User: The target is a HEPN domain-containing protein from Nostocales: MEDYQAAFMERHTDTETLNPIRKIGAMHFGGVTIECLLKAIICNTLPGVTSQNLRTHSYAELLKQHNKLKSKIDNFSEVRKWLDQVENPMGQHFIDMRYSGIEPDELNYKRWLHAYQSIKSWLLRQATQL
The starting antibody Fv is: VH: QVQLQQSGPELVRPGVSVKISCKGSGYTITNQGIHWVKQSHAESLEWIGVIYLDNGKKNYNQKFKDKATMTVDISSSTAYLELARLTSEDSAIYYCARSRGFLSILQYWGQGTLVTVSS VL: DIVMTQTPKFLLVSAGDKVTITCKASQSVYMPLTWYQQKPGQSPKLLIYYADVRHAGVPDRFTGSGYGTDFTFTISTVQAEDLAVYFCQQGYQTPYTFGGGTKVEIK

Predicted complex (target, then binder):
Amino acid sequence: MEDYQAAFMERHTDTETLNPIRKIGAMHFGGVTIECLLKAIICNTLPGVTSQNLRTHSYAELLKQHNKLKSKIDNFSEVRKWLDQVENPMGQHFIDMRYSGIEPDELNYKRWLHAYQSIKSWLLRQATQL
Amino acid sequence: QVQLQQSGPELVRPGVSVKISCKGSGYTITNQGIHWVKQSHAESLEWIGVIYLDNGKKNYNQKFKDKATMTVDISSSTAYLELARLTSEDSAIYYCARSRGFLSILQYWGQGTLVTVSS
Amino acid sequence: DIVMTQTPKFLLVSAGDKVTITCKASQSVYMPLTWYQQKPGQSPKLLIYYADVRHAGVPDRFTGSGYGTDFTFTISTVQAEDLAVYFCQQGYQTPYTFGGGTKVEIK
């Protein structure tokens, strides 16, 4: 049985271990971290939603499951930008980063890292309210 | 806003029991836990346990399993902590605190209930 | 049980000083590390959770950092109203455990 809260913590560990030295890996695992956090929020705030409903790597598909969270995100353009940056680092989906050999430059990585930290904190904050 | 109102101070003799109440304003929601915390002195906080309002499930700190009993009355949004066979070591302030389920975060705290066990 | 070792136990500082408090866990607690403030005569108040997330309404001068076993809480420019005891708490594994507290006093 999937434990998305534990997975979130483990994948954040991977991200922090790889950052800033292994940038491609950090971007990949950072995206997985936010996926797990979204899944944890959905499963813990909505009765009747199971891991079977959440077998996707698409943040948009996950947010369709949680109208209240989706609405909060839709109302704040900065949050939408962070979420998009984390889902699609360097213009490609985070899951596909595992097939990439193209290193981000320092500016692009710094922007990604800010988005990652910002969306992580924002989502945890929403979890205290939902 | 969420508020937790606790019962008033207790001055009791050793060997008796005391039951502390913690009344919440608002509704029962999924994954809402009421935690109990003992403060023996200004720099000593100990987690007693948590009781979940939606299903009544409990998790006790093993240290308190023979001392403390947590219950809940869902209809009145009231949680209870009963402390048995009191000794002077049970003299403390007892807090209730509320969390939302999977984040183990004590967001809202009651005002505390002072229990004084005098010989 | 996970032991949370909080240092220092006491700080006497001047307004405007930087305050740094540390918590060390006896084993990894990953991320769920919370900082509370307890002013004299009051209940504990949530400041920071999951190591570095500020609770709503908490001023920017309060920050947290760390991961795993070593966690830091900082007040960048302490104010007279920050006189309190500060506690860390791990929320990773029951029983949830608190640090021994740090009493901050302002000269």
Where do they meet?

Expert: On a mostly helical surface comprising Q5 to T13, A40 to N44, and K120 to the chain's end. Target residues have no prefix, while H: and L: mark the antibody's heavy and light chains, each numbered sequentially. All structures and binding effects here are predictions, not experimental findings.

User: Is L:M31L+L:Y49F+L:R54Q likely to make the binder stickier?

Expert: Yes, it is predicted to be stickier, and becomes the parent for further variants. L:L31 in CDR-L1 keeps methionine's contacts with F8 and H12 but leaves M9 and K120. The framework's L:F49 covers L124, R125 and T128 as tyrosine does, so the hydroxyl seems dispensable. L:Q54 in CDR-L2 retains a backbone hydrogen bond to R125. Removing a positive charge near that arginine may help, but no mutation is isolated.

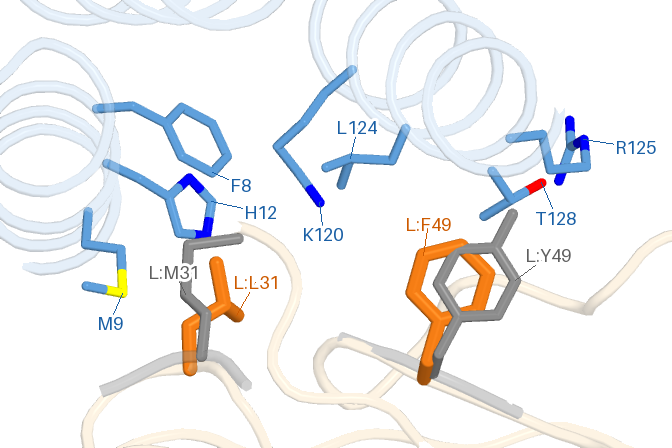
L:M31L and L:Y49F beside F8, H12, L124 and T128, with old side chains gray, new ones orange and target residues blue. The close-ups each come from a single predicted structure, whose polar contacts are dashed; the discussion ignores those that don't recur across predictions.

User: What is the net effect of H:R100A+L:Y50G+L:A56M?

Expert: A predicted loss in binding, so the parent stays. In CDR-H3, H:R100 hydrogen-bonds to the backbone of T128, Q129 and L130, whereas alanine only rests against T128. Glycine removes the L:Y50 ring from F8 and L124, probably sacrificing hydrophobic burial. L:M56, like alanine, only grazes Q129.

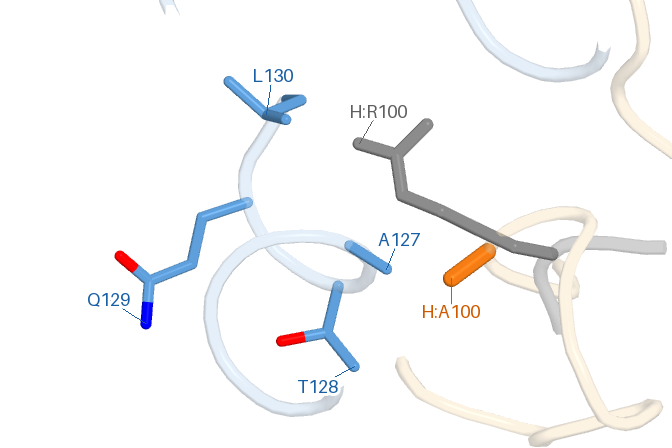
H:R100A beside T128, Q129 and L130.

User: Is H:F102Q+L:L31V+L:Y50F predicted to bind more strongly?

Expert: No, it is predicted to bind far more weakly, with no reliable pose. In the parent, H:F102 in CDR-H3 lies against Q5, A40, I41, N44 and A127. Polar glutamine may suit that partly hydrophobic patch poorly, though the light-chain mutations also alter side chains touching F8.

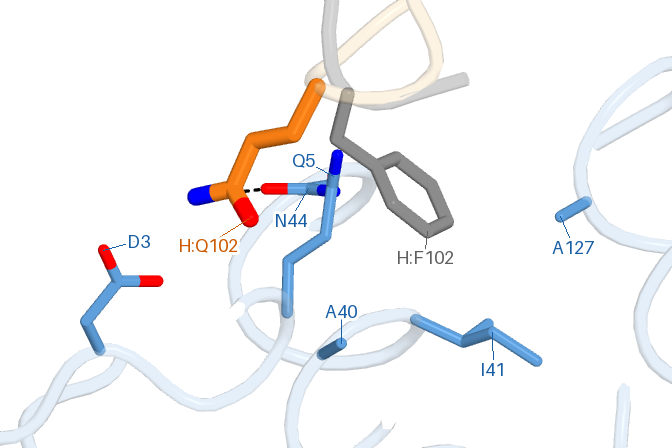
H:F102Q beside Q5, A40, I41, N44 and A127.

User: Does H:F102S+L:L31N+L:V53A favor or disfavor binding?

Expert: It strongly disfavors predicted binding, and the placement is again uncertain. Each mutation removes hydrophobic bulk: H:F102 from I41 and A127, L:L31 from F8 and H12, and L:V53 from S121 and L124. Together that plausibly leaves too little to anchor the antibody.

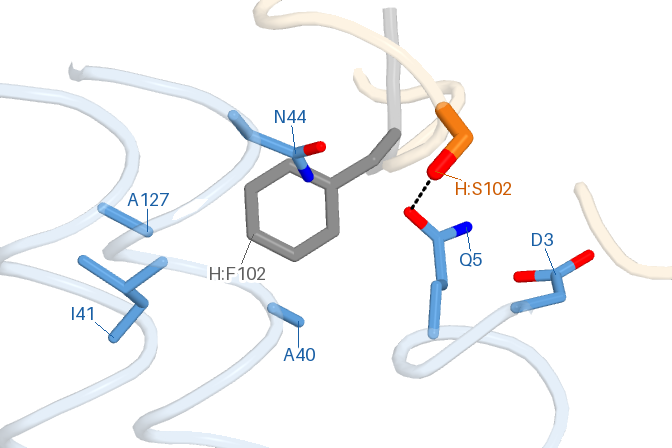
H:F102S beside A40, I41, N44 and A127.

User: Does H:G33Y+H:F102L tend to improve or spoil binding?

Expert: It is expected to spoil it badly, leaving no dependable pose. Leucine stays hydrophobic but lacks phenylalanine's flat ring. H:G33 in CDR-H1 makes no lasting target contact, and a tyrosine there might crowd neighboring loops. Either could be responsible.

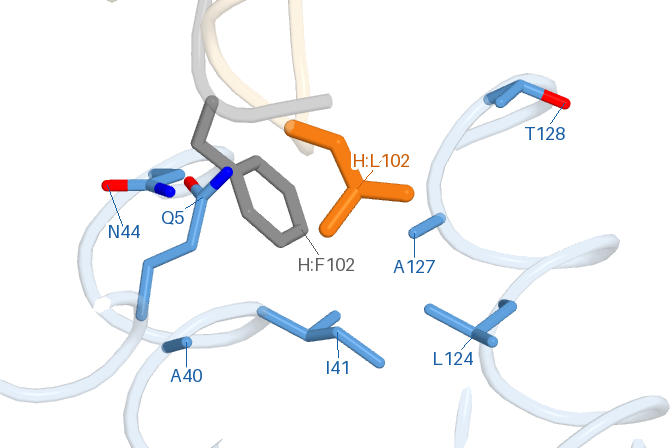
H:F102L beside Q5, I41, N44 and A127.

User: What does L:Y30T+L:V53I do to binding?

Expert: It leaves predicted binding about unchanged, and the parent is kept. L:Y30 only brushes E10 and T13, and threonine similarly skims M9 and T13. L:I53 meets S121 and L124 just as valine does, so its extra carbon apparently adds little.

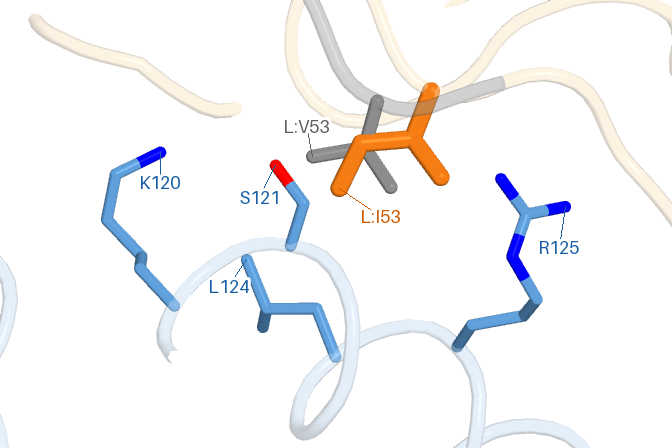
L:V53I beside S121 and L124.

User: Is L:Y30Q+L:H55Y likely to make it stickier?

Expert: Yes, likely stickier by prediction, and this becomes the parent. L:Q30 replaces a glancing contact with a hydrogen bond to E10, a natural pairing of amide and carboxylate. In CDR-L2, L:Y55 settles against T128, which histidine hardly reaches. Both may contribute.

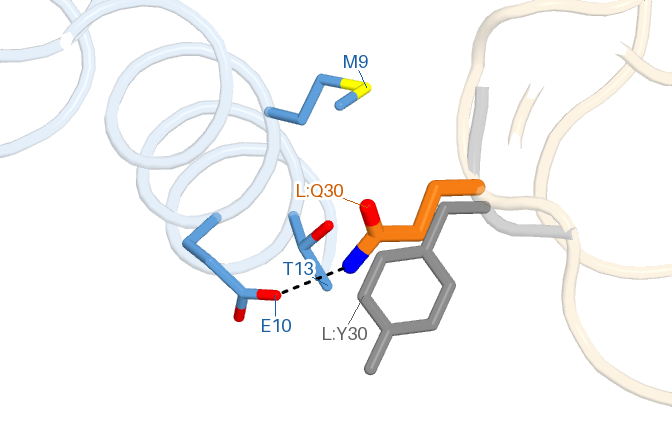
L:Y30Q beside M9, E10 and T13.

User: What is the net effect of H:R100K+H:L103E+H:S104A?

Expert: A net loss in computed binding. H:K100 still hydrogen-bonds to the target's terminal backbone, and H:A104 loses only a faint touch on Q5. H:E103 gains a backbone hydrogen bond to Q5 but abandons leucine's packing on A127 and T128. Placing a charge at that hydrophobic contact is the likeliest cost.

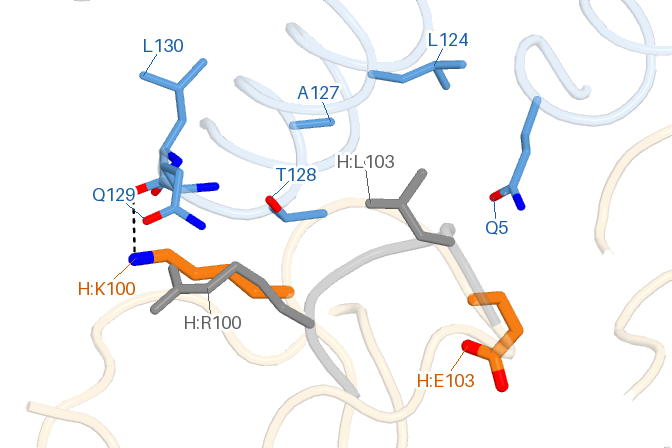
H:R100K and H:L103E beside Q5 and A127 to L130.

User: Is L:Y50H+L:A56L predicted to bind more strongly?

Expert: No, it is predicted to be comparable, and is not adopted. The smaller ring of L:H50 keeps L124 but loses F8. L:L56 now lies against Q129, while H:R100 stops doing so. These gains and losses may cancel.

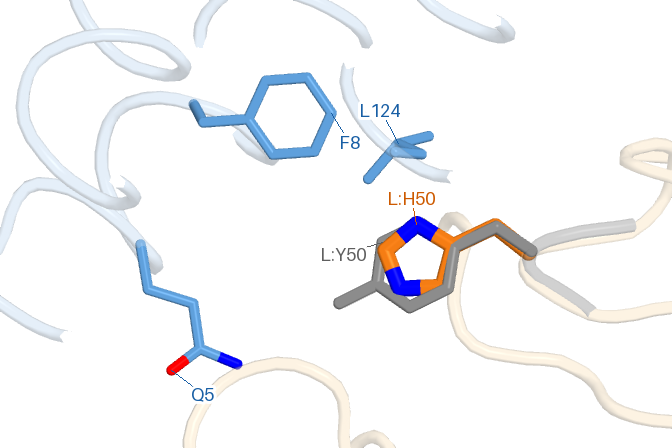
L:Y50H beside Q5, F8 and L124.

User: Does L:P32I+L:Y50S+L:D52L favor or disfavor binding?

Expert: It disfavors binding in the prediction. L:I32 touches M9 as proline does, but L:S50 leaves F8 and scarcely reaches L124. L:L52 removes an acid lying loosely near K120 and only grazes S121. As with glycine, losing the ring at L:50 is a plausible cause.

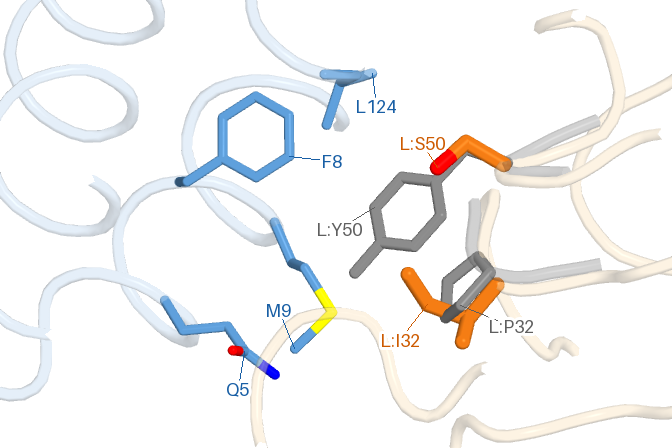
L:Y50S and L:P32I beside F8, M9 and L124.

User: Does H:R100T+H:L103N+L:Q30D tend to improve or spoil binding?

Expert: It is predicted to spoil it severely. H:T100 loses arginine's packing on Q129 and its hydrogen bond to the L130 backbone. H:N103 gives up A127 and T128. L:D30 replaces the hydrogen bond to E10 with a nearby negative charge, which probably repels it.

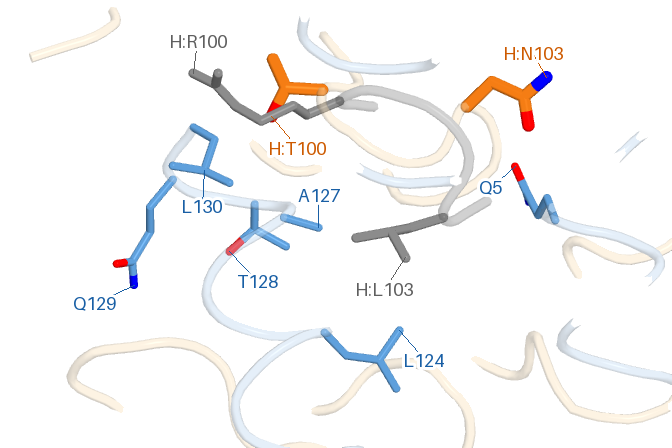
H:R100T and H:L103N beside A127, T128, Q129 and L130.

User: What does H:R100K+H:G101K+L:P32L do to binding?

Expert: It enhances predicted binding and becomes the parent. H:K100 lies along A127 and T128 instead of reaching Q129 and L130, so arginine's hydrogen bond seems dispensable. H:K101, like glycine, has no lasting target contact. L:L32 keeps proline's contact with M9, and L:L31 now joins it there. Fuller burial of M9 may help, but the contacts do not clearly explain the gain.

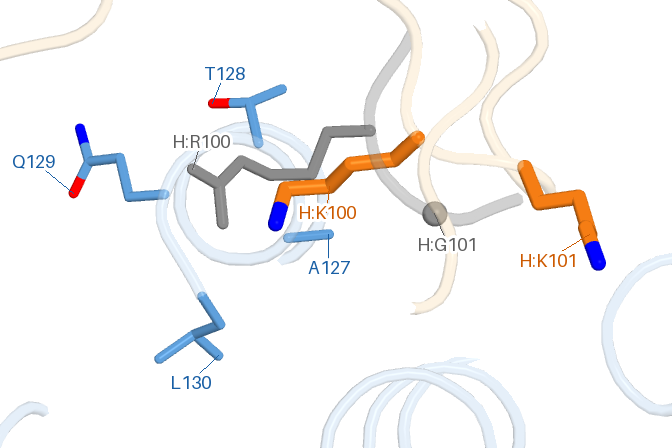
H:R100K and H:G101K beside A127 to L130.

User: Is L:Q30E+L:L31P+L:D52S likely to make it stickier?

Expert: No, it is expected to be less sticky. L:P31 preserves contact with M9 and H12, but L:E30 touches M9 and faces E10 with a like charge instead of a hydrogen bond. L:S52 loses the salt bridge that L:D52 makes to K120 in this parent, and L:Y50 loses a hydrogen bond to Q5. Poorer charge matching is a reasonable explanation.

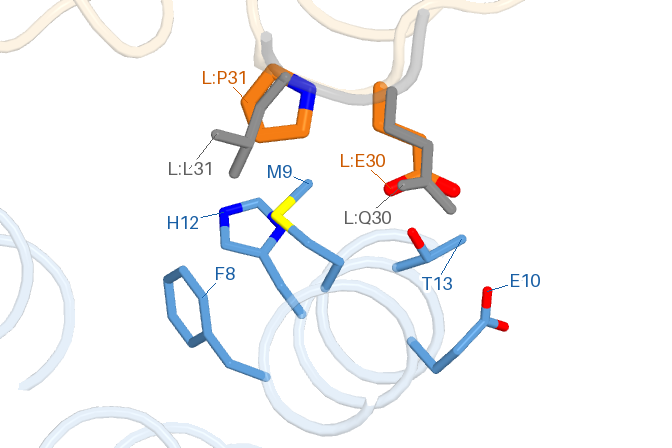
L:Q30E and L:L31P beside M9, E10 and H12.

User: What is the net effect of H:F102L+L:Y50F?

Expert: A loss in modelled binding. H:L102 keeps N44 and gains Q5 and I41, but leaves A127. L:F50 retains F8 and L124, yet loses M9 and, lacking a hydroxyl, the hydrogen bond to Q5. A pose survives here, hinting that H:G33Y contributes to the earlier collapse with H:F102L, although the parents differ.

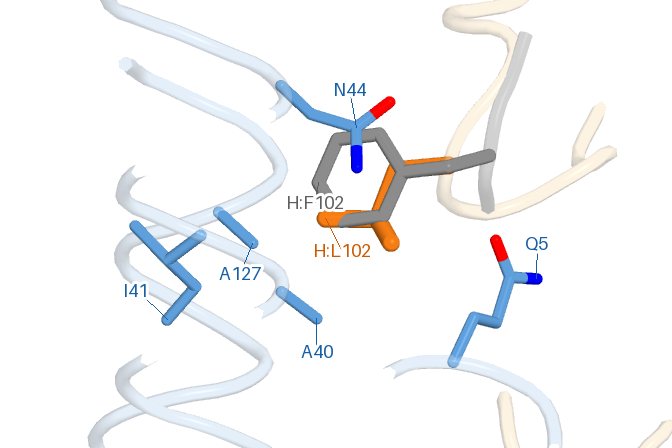
H:F102L beside Q5, I41, N44 and A127.

User: Is H:K100E+L:L31V+L:Y50R predicted to bind more strongly?

Expert: No, the prediction is far weaker binding, without a trustworthy pose. H:E100 reverses a charge near the target's C-terminal end, L:V31 shortens a side chain resting on M9 and H12, and L:R50 brings a charge to hydrophobic F8 and L124. Any of these could contribute.

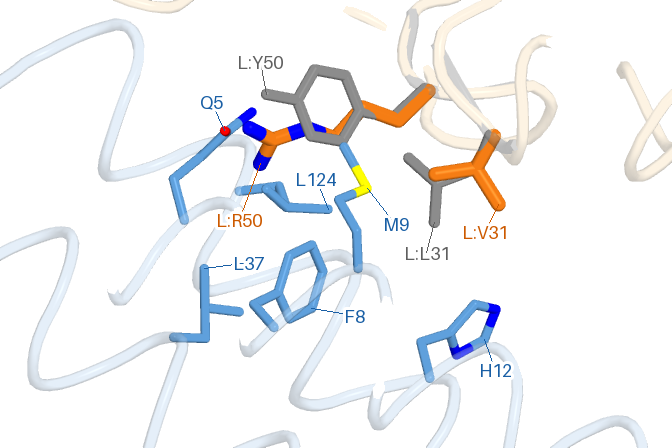
L:Y50R and L:L31V laid onto the parent's pose, beside F8, M9, H12 and L124.

User: Which design is best overall?

Expert: The one carrying H:R100K+H:G101K+L:Y30Q+L:M31L+L:P32L+L:Y49F+L:R54Q+L:H55Y. It is predicted to bind far better than the starting antibody, with a confidently modelled interface.
Its sequence is: VH: QVQLQQSGPELVRPGVSVKISCKGSGYTITNQGIHWVKQSHAESLEWIGVIYLDNGKKNYNQKFKDKATMTVDISSSTAYLELARLTSEDSAIYYCARSKKFLSILQYWGQGTLVTVSS VL: DIVMTQTPKFLLVSAGDKVTITCKASQSVQLLLTWYQQKPGQSPKLLIFYADVQYAGVPDRFTGSGYGTDFTFTISTVQAEDLAVYFCQQGYQTPYTFGGGTKVEIK

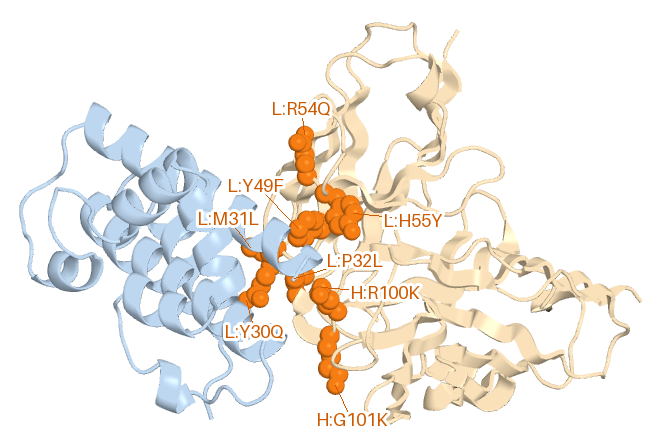
The final complex, with the target pale blue, the binder pale orange and side chains that differ from the start as orange spheres.

User: What does this target want from a binder?

Expert: The predictions favor hydrophobic cover across its helices, edged with matched polar groups. That means phenylalanine at H:102 against N44 and A127, leucine at H:103 on A127 and T128, and tyrosine at L:50 spanning F8, M9 and L124 while bonding to Q5. Leucines at L:31 and L:32 cover M9, valine or isoleucine at L:53 meets L124, and rings at L:49 and L:55 rest on T128. Around these, the predictions favor glutamine at L:30 for E10, aspartate at L:52 for K120, and a long basic side chain at H:100.

They disfavor acids facing E10, polar replacements at H:102 or H:103, and small or basic residues replacing the L:50 ring. Because every variant combines mutations, these preferences for individual positions remain inferences.